Researcher: The target is a DUF4326 domain-containing protein from Actinomycetes.

Target sequence: MTAPKRIQRKRTRGWRMPENTVYVGRPTKWRNPFAVDDGFVYRIGALTTMARGRAEAVLLYKRGLAADHYQLRYEGGDWRTNVIPTSVDDIRRELAGRDLACWCPLDAPCHADVLLELAAMEDI

Starting binder: EDAEDALNDIEYDLKEAYTEREIRAVLEKHRAKIKRFPELKGDLEAEVEGLMKYIEKLPDEFF

Modeller: All structures and changes in binding here are computational predictions, not measurements.

Researcher: The first round changes binder Glu11 to Thr in helix 1 and Ala17 to Trp in the following loop. What happens?

Modeller: The pair is predicted to be deleterious. Neither design has a reliable pose, so contacts cannot explain why. The start remains the baseline.

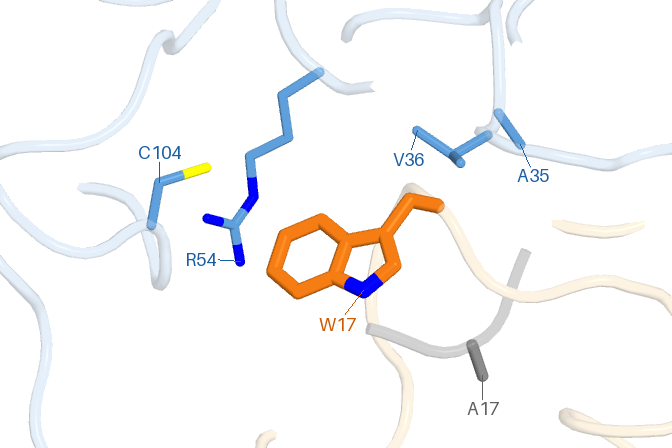
Ala17 to Trp near target Ala35 and Val36, with the old binder laid onto the new pose, the old side chain gray, the new orange and target residues blue. Here and below, any dashes link polar atoms that lie close in one sampled model; some don't hold up in repeat predictions, and the text doesn't count them.

Researcher: And binder Glu11 to Met, with Glu47 to Leu in helix 3?

Modeller: Computed binding goes down. The placement is still too uncertain to interpret.

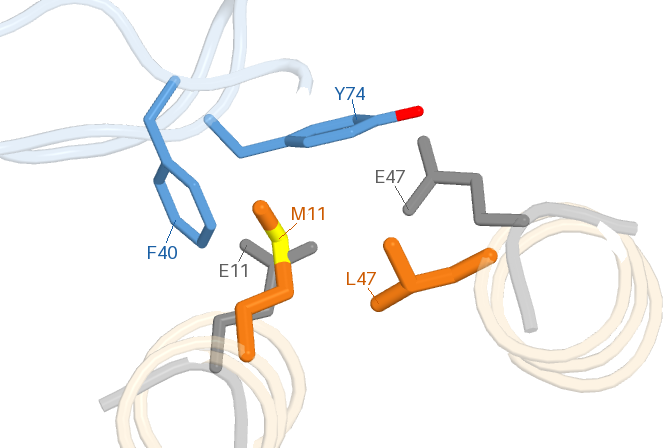
Glu11 to Met and Glu47 to Leu with target Phe40 and Tyr74, the old binder overlaid on the new pose.

Researcher: What about Asn8 to Tyr and Tyr12 to Met, in the binder's first helix?

Modeller: That variant is expected to be a weaker binder, again without a dependable interface to examine.

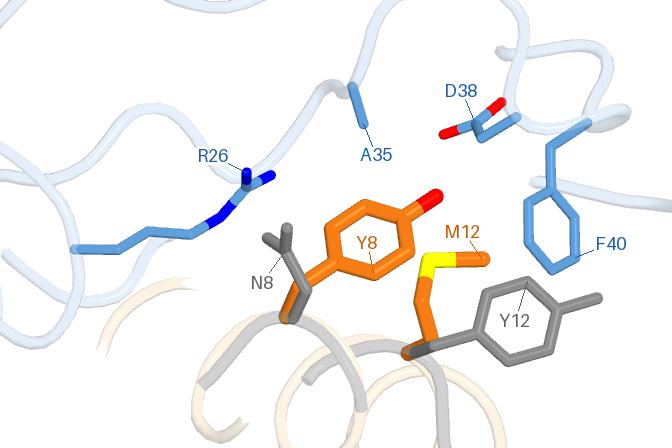
Asn8 to Tyr and Tyr12 to Met with target Arg26 and Phe40, the old binder overlaid on the new pose.

Researcher: Binder Glu4 to Met in helix 1, plus Tyr54 to Lys in helix 3?

Modeller: A predicted loss. The binder becomes more positive, but with no settled pose I cannot blame charge.

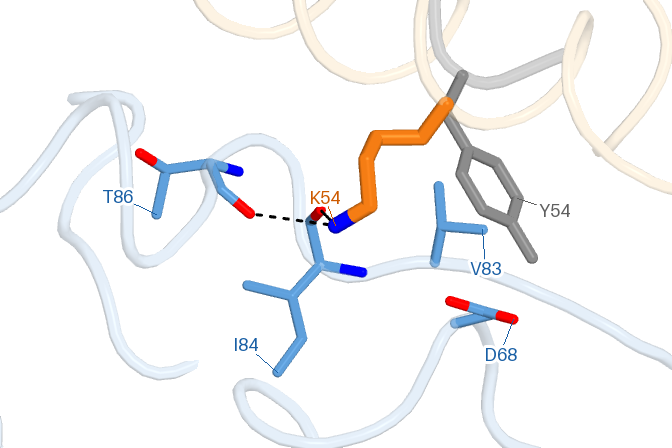
Tyr54 to Lys near target Asp68 and Val83, the old binder overlaid on the new pose.

Researcher: How does binder Leu51 to Tyr, in helix 3, fare alone?

Modeller: It is predicted to be deleterious, for reasons the uncertain pose leaves open. The baseline is unchanged.

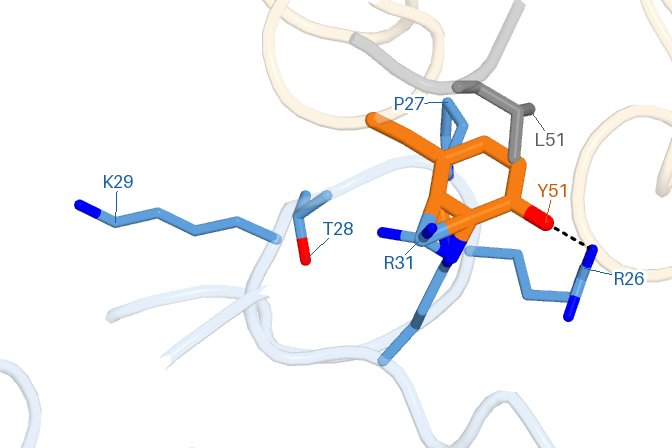
Leu51 to Tyr with target Arg26, Pro27 and Arg31.

Researcher: And binder Lys15 to His, in helix 1?

Modeller: Computed binding goes up sharply, and this becomes the baseline. A well-defined pose appears, in which His15 rests against target Trp103 and its backbone hydrogen-bonds to target Arg26. A compact, mostly neutral ring plausibly suits a tryptophan among arginines better than a long, positive lysine does.

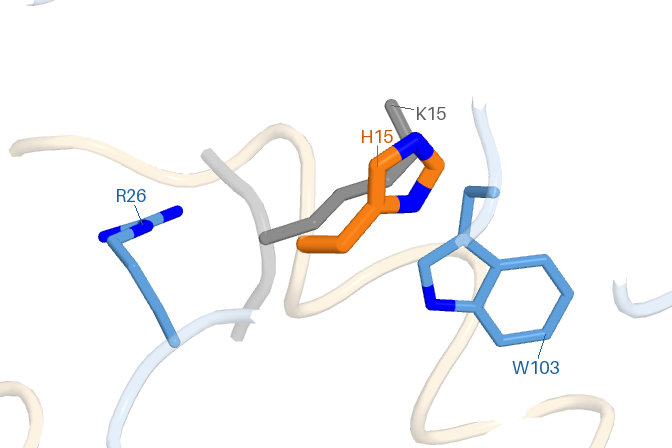
Lys15 to His with target Arg26 and Trp103.

Researcher: What does binder Tyr12 to Pro do?

Modeller: It brings a large predicted loss. Tyr12 lies against target Arg11 and Trp103, whereas the variant has no reliable pose. Proline removes the aromatic surface and probably disrupts the helix too.

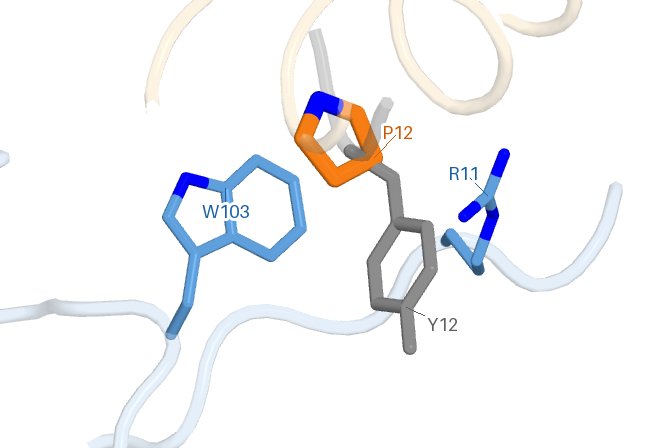
Tyr12 to Pro with target Arg11 and Trp103.

Researcher: Suppose binder Glu4 to Met comes with Tyr54 to Glu?

Modeller: That is predicted to be beneficial, and both join the baseline. Tyr54 only grazes target Arg31, while Glu54 forms salt bridges with target Arg26 and Arg31. Met4 still touches target Arg16 but gives up the salt bridge.

Elsewhere, binder Asn8 switches a hydrogen bond from the backbone of target Lys10 to that of Trp15, binder Pro59 gains contact with target Phe40 and Arg80, and binder Leu14 loses its backbone bond to target Arg26. Charge pairing at position 54 is a plausible cause, though neither substitution is isolated.

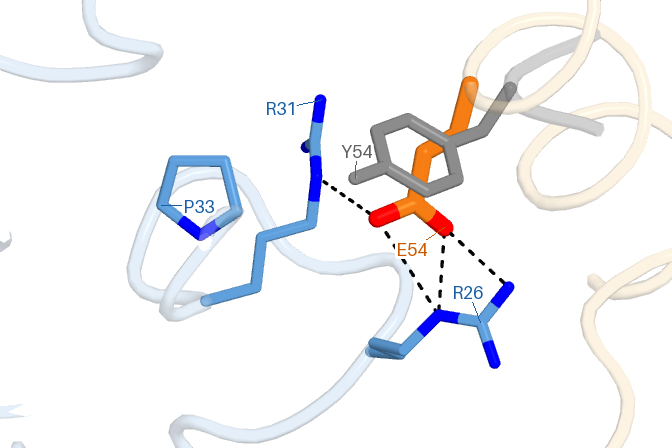
Tyr54 to Glu with target Arg26, Arg31 and Pro33.

Researcher: What about binder Asn8 to Ser?

Modeller: Computed binding goes down. Asn8 hydrogen-bonds to target Arg9 and the Trp15 backbone. Serine merely brushes target Arg9 and Trp103, and is probably too short to make those bonds.

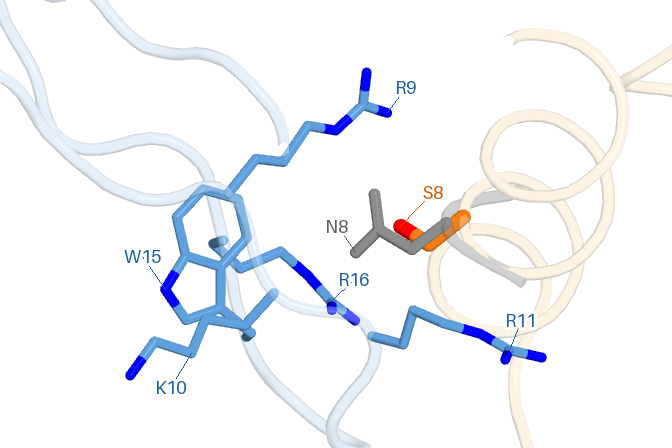
Asn8 to Ser with target Arg9 and Trp15.

Researcher: Binder Asp5 to Trp in helix 1, with Asp60 to Trp in the tail loop?

Modeller: This is expected to be a much weaker binder. Trp5 keeps Asp5's contact with target Arg13, but loses its hydrogen bond to the target's Gly14 backbone and its salt bridge with Arg16. The links from binder Asp2 to target Arg16 and binder Asn8 to target Trp15 also go. Asp60 hardly reaches target Arg80, and Trp60 finds no lasting partner.

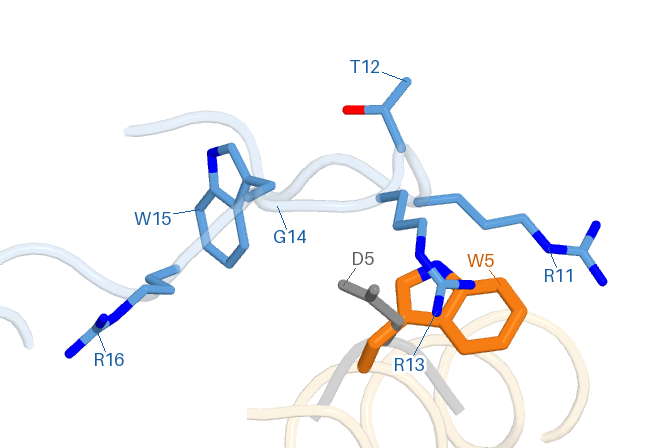
Asp5 to Trp with target Arg13, Gly14 and Arg16.

Researcher: And binder Tyr12 to Ile, with Lys57 to Ser in helix 3?

Modeller: A large predicted loss, and the pose becomes uncertain. Lys57 only skims target Asn82, so removing Tyr12's ring from target Arg11 and Trp103 seems the likelier cause.

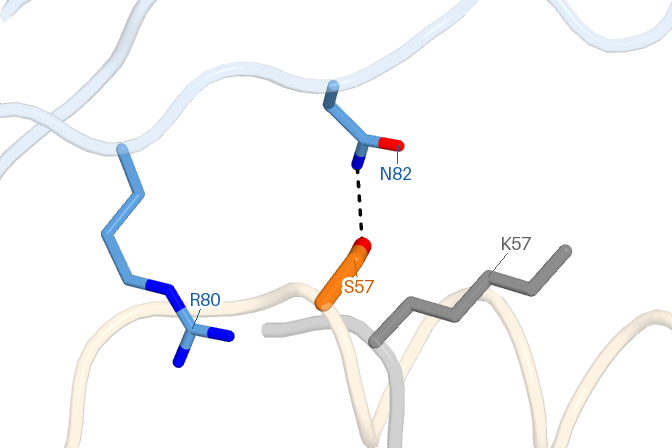
Lys57 to Ser with target Arg80 and Asn82.

Researcher: What if binder Asp5 to Met accompanies Asp60 to Trp?

Modeller: Computed binding falls steeply. Met5 touches target Arg13 without bonding to Gly14 or Arg16, and Trp60 again has no stable contact. A flexible side chain fares like a bulky one, suggesting the missing carboxylate matters, although both rounds share Trp60.

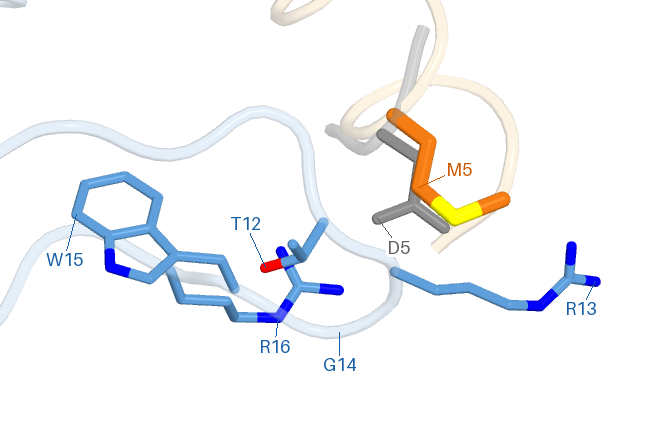
Asp5 to Met with target Arg13, Gly14 and Arg16.

Researcher: How about binder Asn8 to Asp and His15 to Gln?

Modeller: They are predicted to be strongly deleterious, leaving no trustworthy pose. Aspartate cannot donate a hydrogen bond as Asn8's amide can, and glutamine has no ring to set against target Trp103. Either could contribute.

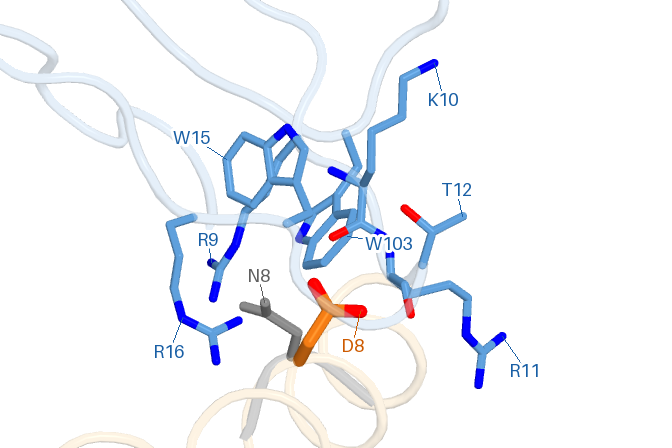
Asn8 to Asp near target Arg9 and Trp15, the variant laid onto the earlier pose.

Researcher: Binder Asp5 to Tyr together with Tyr12 to Ile?

Modeller: The predicted loss is large, and the binder cannot be placed reliably. It gives up both the charge that pairs with target Arg16 and the ring that meets target Arg11 and Trp103, so the effects cannot be separated.

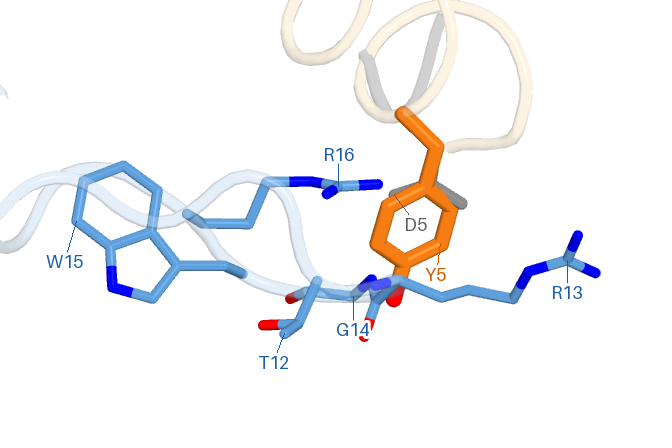
Asp5 to Tyr near target Arg13 and Arg16, the variant laid onto the earlier pose.

Researcher: And Pro59 to Leu, in the binder's tail?

Modeller: Computed binding drops sharply. Pro59 nestles against target Phe40, Leu72 and Arg80, while the variant has no clear pose. Leucine is also nonpolar, so proline's shape and rigidity probably matter.

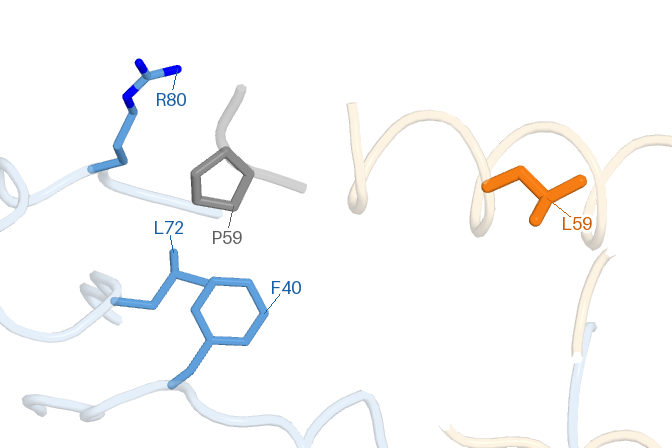
Pro59 to Leu near target Phe40, Leu72 and Arg80, the variant laid onto the earlier pose.

Researcher: What comes of binder Leu51 to Tyr with Glu54 to Tyr?

Modeller: A predicted loss. Tyr51 keeps leucine's contacts with target Arg26 and Pro27 and adds a hydrogen bond to the Arg26 backbone. Tyr54 lies against target Pro27 and Arg31, but Glu54's salt bridges vanish, which may outweigh the new bond.

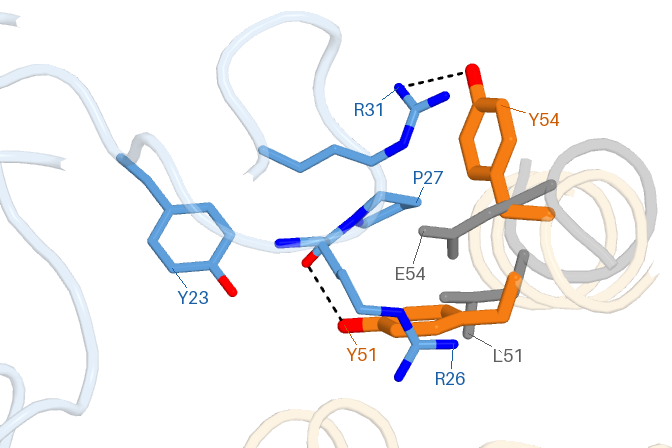
Glu54 to Tyr and Leu51 to Tyr with target Arg26, Pro27 and Arg31.

Researcher: Binder Glu22 to Lys in helix 2, plus Glu47 to Phe?

Modeller: This is expected to be a stronger binder, and both enter the baseline. Glu47 touches target Pro27, while Phe47 covers target Arg26 as well. The backbone of binder Lys57 also gains hydrogen bonds to target Arg80 and Asn82. Position 22 has no persistent contact either way, so the ring is the likelier contributor, though it is not tested alone.

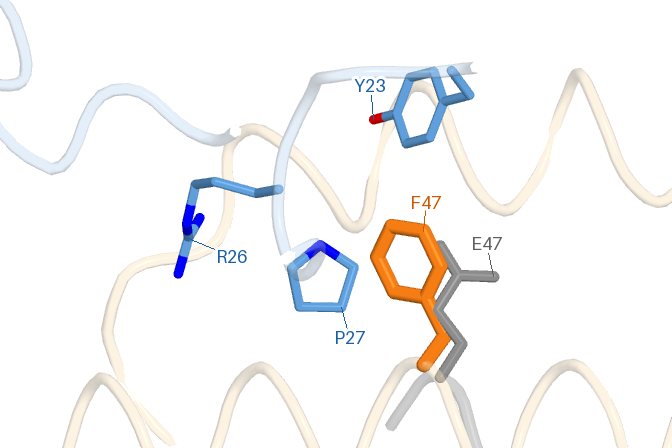
Glu47 to Phe with target Tyr23, Arg26 and Pro27.

Researcher: And binder Asp5 to Glu with Leu51 to Asp?

Modeller: They are predicted to be strongly deleterious, and the pose shifts. Glu5 pairs with target Arg13 instead of Arg16. Asp51 trades packing against target Arg26 and Pro27 for a salt bridge with target Arg31. New charge pairs apparently cannot replace the original fit.

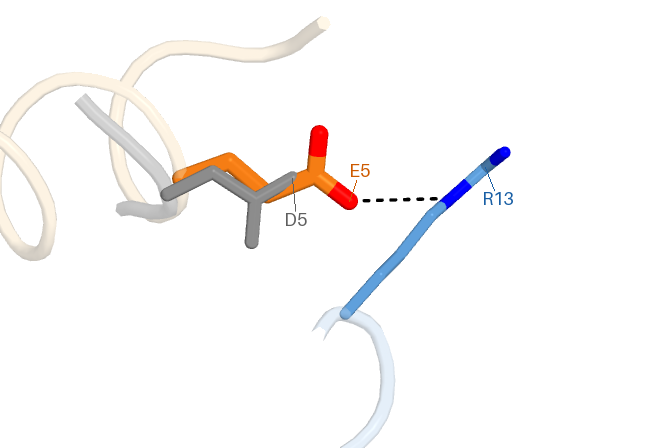
Asp5 to Glu near target Arg13, the old binder overlaid on the new pose.

Researcher: What about binder His15 to Asp with Leu51 to Tyr?

Modeller: Computed binding goes down a long way. Local contacts do not explain it: Asp15 retains histidine's contacts with target Arg26 and Trp103, and Tyr51 again adds its hydrogen bond. Losses elsewhere may matter, as binder Asp13 no longer pairs with target Arg11 and binder Phe47 leaves target Arg26.

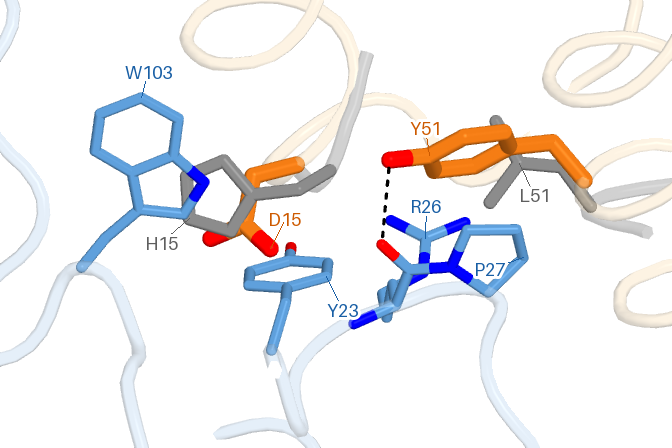
His15 to Asp and Leu51 to Tyr with target Arg26, Pro27 and Trp103.

Researcher: Which design ranks highest overall?

Modeller: The one carrying Glu4 to Met, Lys15 to His, Glu22 to Lys, Glu47 to Phe and Tyr54 to Glu. It has a confidently modelled interface and is expected to bind far more strongly than the start.

Its sequence: EDAMDALNDIEYDLHEAYTERKIRAVLEKHRAKIKRFPELKGDLEAFVEGLMKEIEKLPDEFF

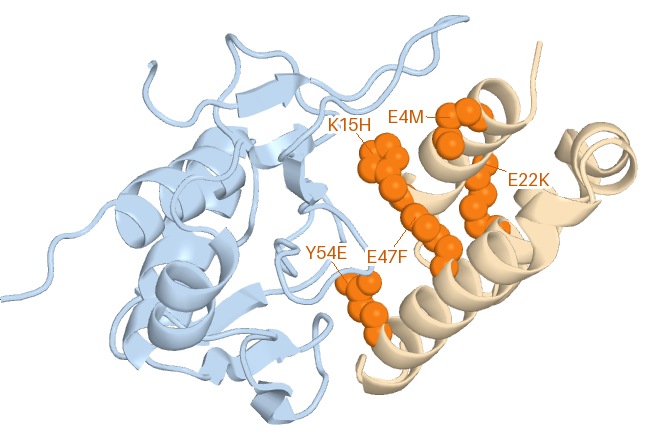
The whole final complex, target pale blue and binder pale orange, with side chains that differ from the start as orange spheres.

Researcher: So what does this target want from a binder?

Modeller: The predictions favor well-placed acids and close packing against its arginine-rich surface. On binder helix 1, that means Asp5 for target Arg16, the Asn8 amide for target Arg9 and Trp15, and the rings of Tyr12 and His15 against target Trp103. On helix 3, they favor nonpolar Phe47 and Leu51 over target Arg26 and Pro27, with acidic Glu54 pairing with target Arg26 and Arg31. In the tail, they favor rigid Pro59 against target Phe40, Leu72 and Arg80.

They disfavor lysine at binder position 15, losing the ring at 12 or 59, shortening Asn8, replacing Asp5 with a hydrophobic residue, and tyrosine or aspartate at 51. The preferences at 5, 47 and 54 are less certain, because they rest on paired substitutions.